Biochemist: Which surface does this nanobody cover on its target, a marine sediment metagenome protein with a transcriptional coactivator p15 (PC4) C-terminal domain?

Target: MEKEKTIDSFDVSDQFRLKLHTGQFRNEERIDLRLYVIKPEGELDIPTKKGINIHSEHLDRLIQMTEKLKNI

Starting nanobody: EVQLVESGGGLVQAGGSLRLFCAASGFTVSNSYMAWLRQAPGKRREWVAIILDDGDTYYADSVKDRFTISRDNAKNTVSLQMNSLKPEDTAIYFCARLQPFESSLWGQGTQVTVSS

Backbone model:
Amino acid sequence: MEKEKTIDSFDVSDQFRLKLHTGQFRNEERIDLRLYVIKPEGELDIPTKKGINIHSEHLDRLIQMTEKLKNI
Amino acid sequence: EVQLVESGGGLVQAGGSLRLFCAASGFTVSNSYMAWLRQAPGKRREWVAIILDDGDTYYADSVKDRFTISRDNAKNTVSLQMNSLKPEDTAIYFCARLQPFESSLWGQGTQVTVSS
Repeated sequence: MEKEKTIDSFDVSDQFRLKLHTGQFRNEERIDLRLYVIKPEGELDIPTKKGINIHSEHLDRLIQMTEKLKNI
Repeated sequence: EVQLVESGGGLVQAGGSLRLFCAASGFTVSNSYMAWLRQAPGKRREWVAIILDDGDTYYADSVKDRFTISRDNAKNTVSLQMNSLKPEDTAIYFCARLQPFESSLWGQGTQVTVSS
């Protein structure tokens, strides 16, 4: 993903981190939520194939979907 | 009962090869995130190889291109092929189940000693 920016992240274990990125892919704004492997050397995390990448135009819909969990 | 049992450790000369095995019981390795970690004397336990449930593999820089993690789903085992061994690889090696968002499960470890 070109011009990536990490919006937020948290560790799900000593070896894995969940990251929310935004960035551009072929000049389109994308949102990426993905599992990363935490390197023992501590610098760059390694992206896994476990994640979702969507056009930013769907952000409001994603927010609305997740807000429904508050009514459980 | 859920268990991991490592085997295959031993003494080997630098430049040699060794294959470690991990037998799992009480769960299925093919549905799990599995790993090999090592702990050298006086050092923290560090992961060296990880295999995900989809078969993707990851290696620490220090072992990349020398170690290969694999699994045998029929035998419910995970293995670590270690080639071009160096004295720095001397450690206790642990097999682990490392599901995100869950508590880790560890074996008791197997000693690997690489002499020059």

Structural biologist: Hydrophobic strand residues, including Phe10, Phe16, Leu35 and Val37, and neighbouring loops bearing Gln15, Lys49 and Lys50. Nanobody numbering here is simply sequential. The structures are predictions, and binding changes come from computationally assessing them, not from measurement.

Biochemist: Where does isoleucine in place of the binder's Leu52 land relative to the reference, our best design so far?

Structural biologist: Below it, as predicted. Leu52, in CDR2, touches target Phe16, Thr48 and Lys50. Isoleucine branches closer to the backbone and misses Thr48, which may explain the drop.

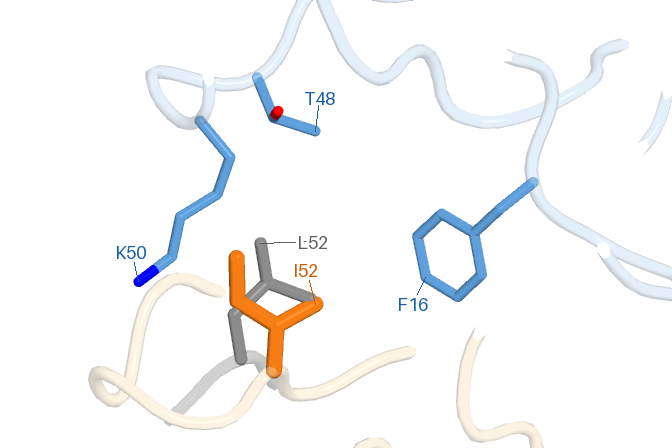
Isoleucine (orange) in place of Leu52 (gray), with target Phe16, Thr48 and Lys50 (blue). Dashes in these pictures mark polar contacts in a single prediction; only those that persist from model to model count as bonds in the text.

Biochemist: Tell me whether proline in place of Tyr58 leaves binding better or worse.

Structural biologist: Far worse, the model says. This CDR2 tyrosine lies against target Val37, Ile46 and Thr48. Proline probably cannot cover that patch, and no reliable complex emerges.

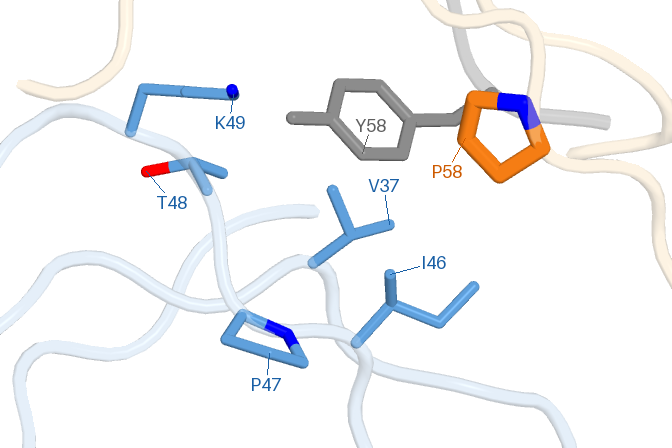
Proline in place of Tyr58, near target Val37, Ile46 and Thr48.

Biochemist: Does leucine in place of Asp54 outperform the reference?

Structural biologist: No, it is predicted to underperform badly. Asp54 in CDR2 forms a salt bridge with target Lys50. Leucine's placement is uncertain, but it has no charge to offer that lysine.

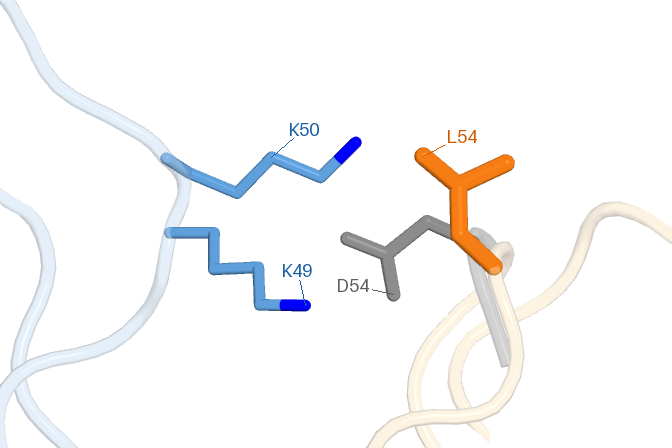
Leucine in place of Asp54, near target Lys49 and Lys50.

Biochemist: Is leucine in place of Ile50 harmful or helpful?

Structural biologist: Harmful, in the prediction. This CDR2 position trades target Phe16 for Val37, while the binder's framework Trp47 loses its hydrogen bond to the backbone of target Ile38. The altered branching may disturb the neighbouring fit.

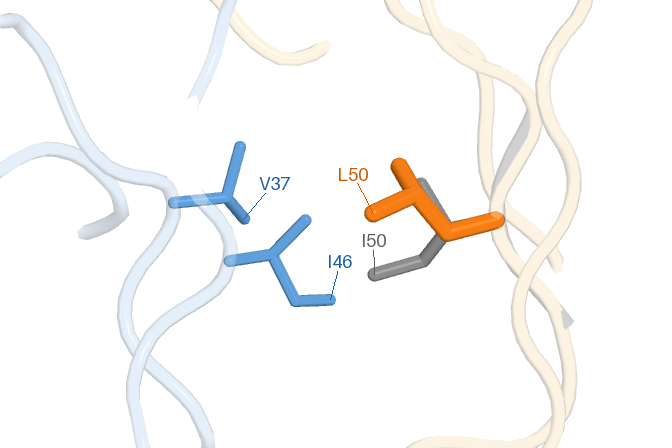
Leucine in place of Ile50, with the old binder overlaid on the new pose, near target Val37 and Ile46.

Biochemist: Is leucine in place of Tyr33 an improvement or a regression?

Structural biologist: A large predicted regression. Tyr33 in CDR1 rests on target Phe16 and Leu35. Leucine yields no trustworthy arrangement, suggesting that a smaller hydrophobic group cannot replace the flat ring.

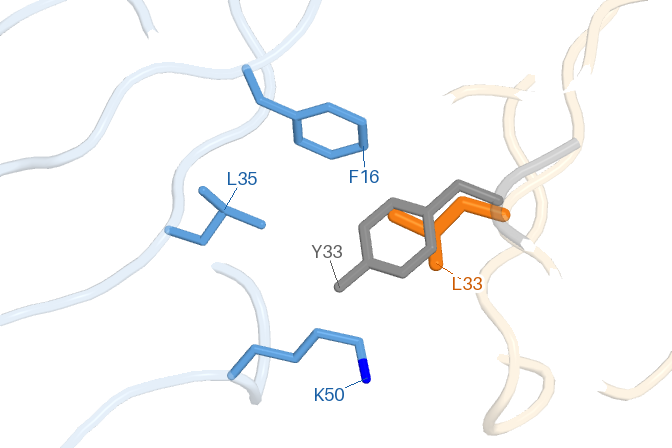
Leucine in place of Tyr33, near target Phe16, Leu35 and Lys50.

Biochemist: I wonder whether tyrosines in place of Asp53 and Asp56 make a weaker binder.

Structural biologist: Yes, much weaker by computation, with no dependable docking. These CDR2 aspartates pair with target Lys50 and Lys49, respectively. Losing both salt bridges is a plausible cause, though their shares are unknown.

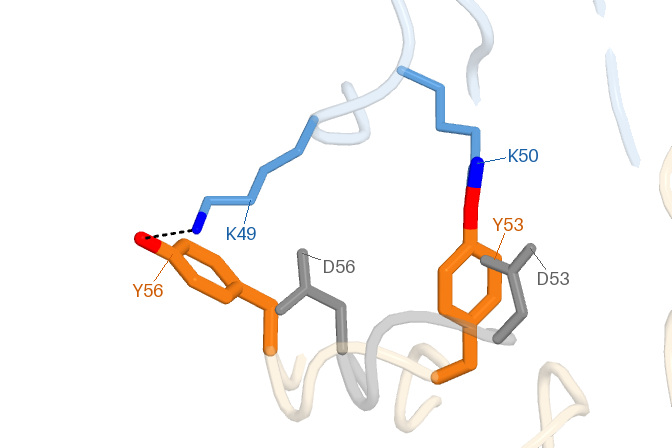
Tyrosines in place of Asp53 and Asp56, near target Lys49 and Lys50.

Biochemist: Where do isoleucines in place of both Leu52 and Leu98 land?

Structural biologist: Above the reference in predicted binding, so both carry forward. Ile52 again misses target Thr48. In CDR3, Ile98 keeps leucine's contact with target Gln15 and adds Phe16, which the binder's Ile50 releases. Binder Trp47 shifts from target Pro40 to Lys39. Since Ile52 alone fares worse, the gain seems to come from Ile98, at least in this pairing.

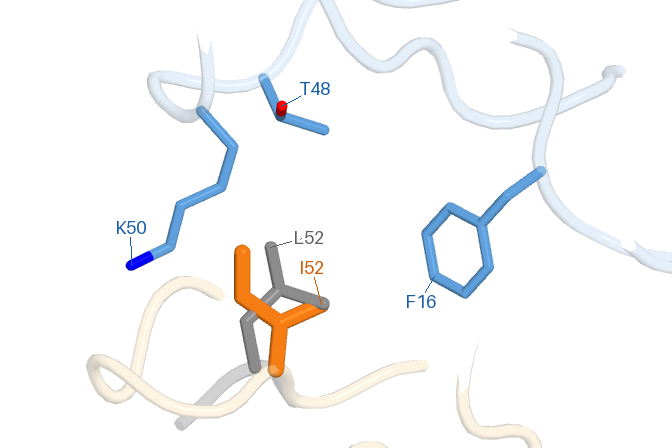
Isoleucine in place of Leu52, near target Phe16, Thr48 and Lys50.

Biochemist: With tyrosine in place of Phe101 and isoleucine in place of Ser104, is binding better or worse?

Structural biologist: Worse, we expect. In CDR3, Tyr101 keeps the packing and backbone hydrogen bond with target Val12 but loses Phe10. Position 104 only grazes the target before and after. Binder Glu46 also approaches target Glu41, so repulsion may contribute. Neither swap can be singled out.

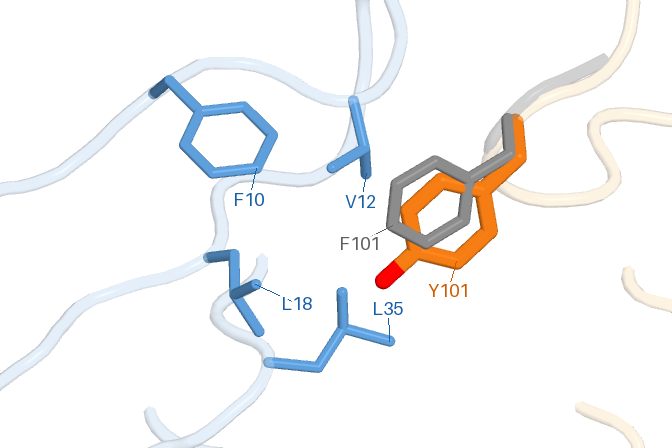
Tyrosine in place of Phe101, near target Phe10, Val12, Leu18 and Leu35.

Biochemist: Is it correct that alanine in place of Tyr58 beats the reference?

Structural biologist: Incorrect; it falls far short in the model, with no convincing pose. A methyl group can hardly span target Val37, Ile46 and Thr48. Alanine lacks proline's backbone constraints, so the missing ring likely matters in both rounds.

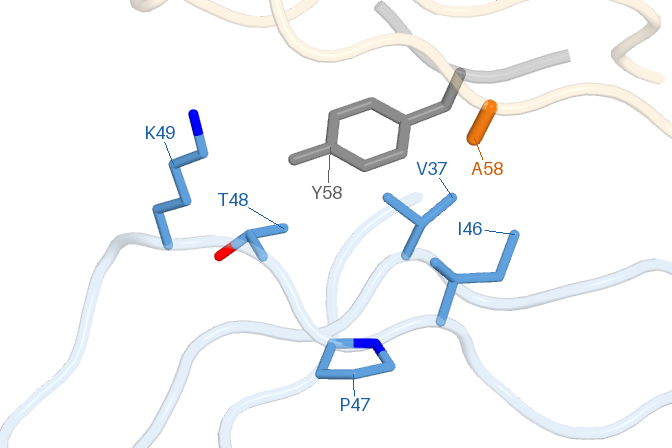
Alanine in place of Tyr58, near target Val37, Ile46 and Thr48.

Biochemist: Do lysines in place of Tyr58 and Pro100 harm or help?

Structural biologist: The predicted harm is severe, and the docking is unresolved. Tyr58's ring goes again, along with the CDR3 proline resting on target Phe16. Flexible, charged side chains probably suit these largely hydrophobic spots poorly, but either swap could be responsible.

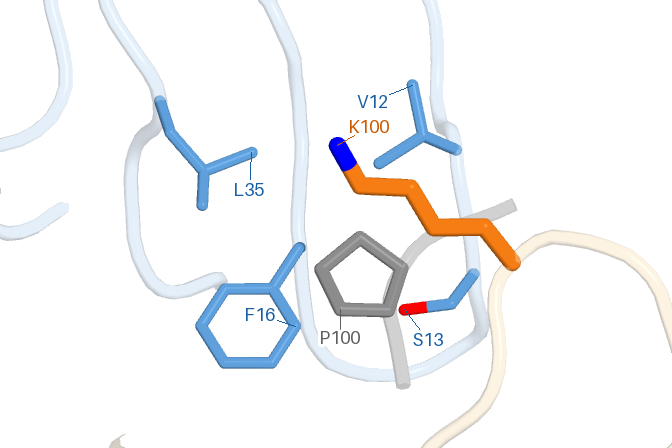
Lysine in place of Pro100, overlaid on the earlier pose, near target Val12, Ser13, Phe16 and Leu35.

Biochemist: Proline in place of Ile52, with alanine in place of Phe101: improvement or regression?

Structural biologist: A steep computed regression, without a credible complex. Ile52 touches target Phe16 and Lys50, and Phe101 covers Phe10 and Val12. Both replacements offer less packing surface, and proline might also distort CDR2.

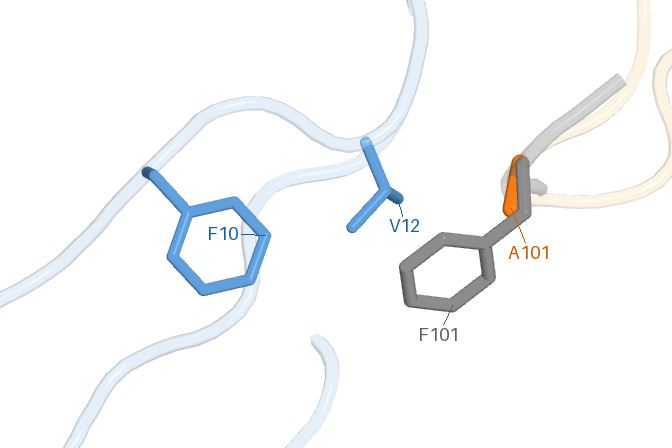
Alanine in place of Phe101, near target Phe10 and Val12.

Biochemist: Does aspartate in place of Ile98 weaken binding?

Structural biologist: It is predicted to strengthen it, in fact, and joins Ile52 in the new reference. Where isoleucine packs against target Gln15 and Phe16, aspartate hydrogen-bonds to Ser13 and the backbone of Asp14 and Gln15. Binder Ser104 gains a hydrogen bond to target Asp14, and binder Pro100 reaches target Leu35. A short carboxylate suits a loop offering hydrogen-bond donors, apparently enough to outweigh Asp14's nearby negative charge.

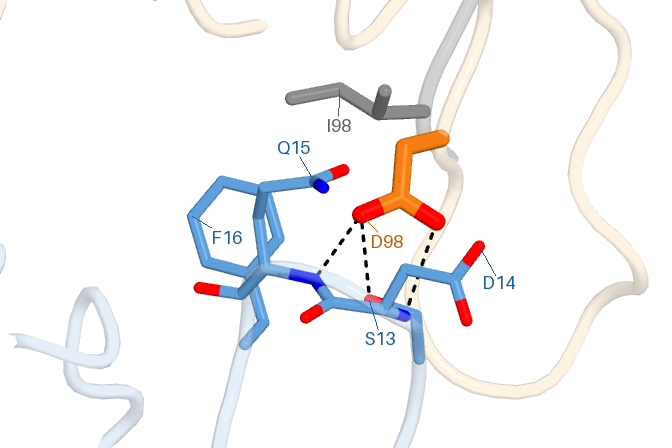
Aspartate in place of Ile98, near target Ser13, Asp14, Gln15 and Phe16.

Biochemist: Where does glutamate in place of Asp98, with aspartate in place of Glu102, land?

Structural biologist: Far below the reference, as modelled. Glu98 loses aspartate's hydrogen bonds yet stays near target Asp14's like charge, and binder Ser104 loses its bond too. Position 102, also in CDR3, only skims the target either way. Glutamate's extra length is the likelier culprit, though this round doesn't isolate it.

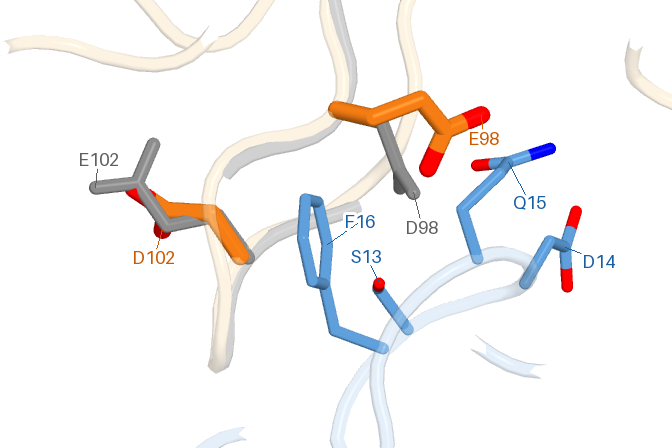
Glutamate in place of Asp98 and aspartate in place of Glu102, with target Ser13, Asp14, Gln15 and Phe16.

Biochemist: Tell me how binding fares with leucine in place of Asp98 and valine in place of Phe101.

Structural biologist: Far worse in the prediction, which settles on no firm pose. Leucine's side chain cannot hydrogen-bond to the target's Ser13 loop, and valine probably falls short of target Phe10. The starting design accommodates Leu98, so leucine alone seems unlikely to explain the uncertain docking.

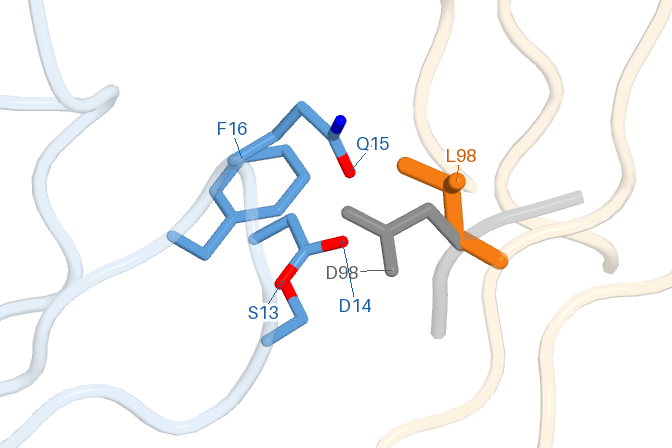
Leucine in place of Asp98, near target Ser13, Asp14, Gln15 and Phe16.

Biochemist: Does tryptophan in place of Ile52, plus tyrosine in place of Asp98, outperform the reference?

Structural biologist: No, its expected binding is much poorer, and the binder sits differently. Trp52 leaves target Phe16 and Lys50 for Thr48, Lys49 and the Pro47 backbone. Tyr98 leaves the target's Ser13 loop for Lys39, Ile46 and the Leu44 backbone. Together the rings may be too bulky for the original fit.

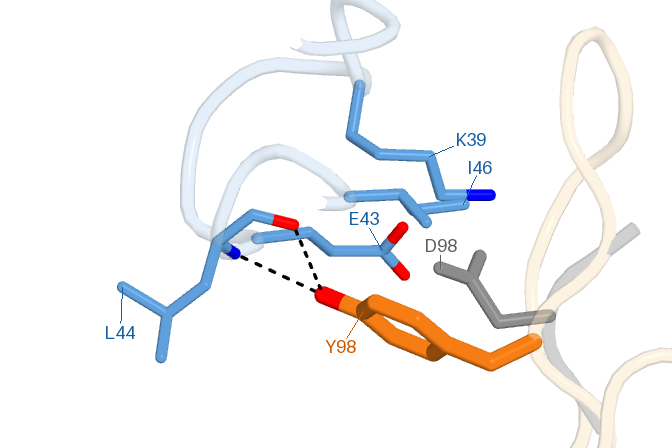
Tyrosine in place of Asp98, with the old binder overlaid on the new pose, near target Lys39, Glu43, Leu44 and Ile46.

Biochemist: Is isoleucine in place of Phe101 harmful or helpful?

Structural biologist: Very harmful, by prediction. Isoleucine loses target Phe10 and the backbone hydrogen bond to Val12, which it now merely brushes. Binder Pro100 also slips off target Phe16, and binder Asp54 packs less against target Lys50. Hydrophobicity alone appears insufficient without the ring's reach and shape.

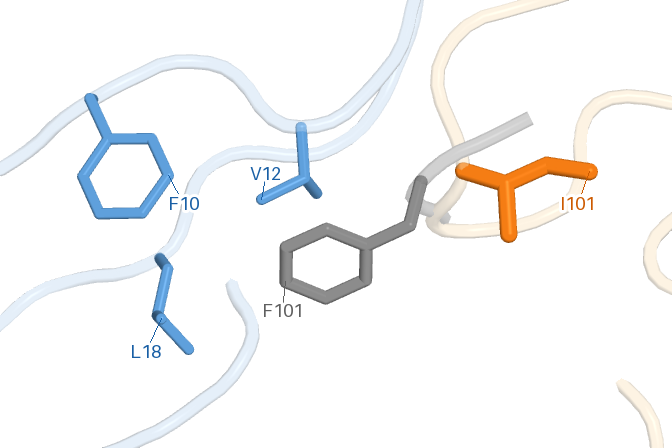
Isoleucine in place of Phe101, near target Phe10, Val12 and Leu18.

Biochemist: Which design is best overall?

Structural biologist: The one with isoleucine in place of Leu52 and aspartate in place of Leu98. Its predicted binding is far better than the start's, with moderate confidence in the interface.

Final nanobody: EVQLVESGGGLVQAGGSLRLFCAASGFTVSNSYMAWLRQAPGKRREWVAIIIDDGDTYYADSVKDRFTISRDNAKNTVSLQMNSLKPEDTAIYFCARDQPFESSLWGQGTQVTVSS

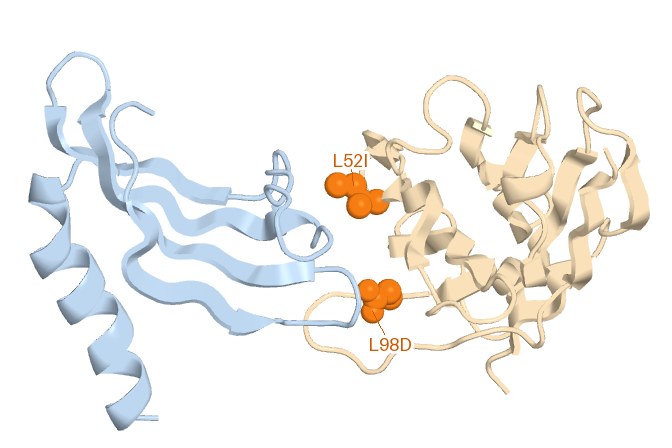
The final complex, with the target pale blue, the binder pale orange and the changed side chains as orange spheres.

Biochemist: So what does this target want from a binder?

Structural biologist: The predictions favor rings over its hydrophobic patches: binder Tyr33 and Pro100 on target Phe16 and Leu35, Tyr58 on Val37, Ile46 and Thr48, and Phe101 on Phe10 and Val12. They favor binder aspartates at 53, 54 and 56 facing target Lys49 and Lys50, and a short hydrogen-bond acceptor, Asp98, against the target's Ser13 to Gln15 loop. Binder Ile50 is preferred to leucine, perhaps because it preserves Trp47's hydrogen bond, while Ile52 has no demonstrated benefit alone.

They argue against shrinking the aromatic side chains or neutralising those aspartates. On less certain evidence from paired swaps, they also discourage lysines on the hydrophobic patches, bulk at 52 and a longer side chain than aspartate at 98.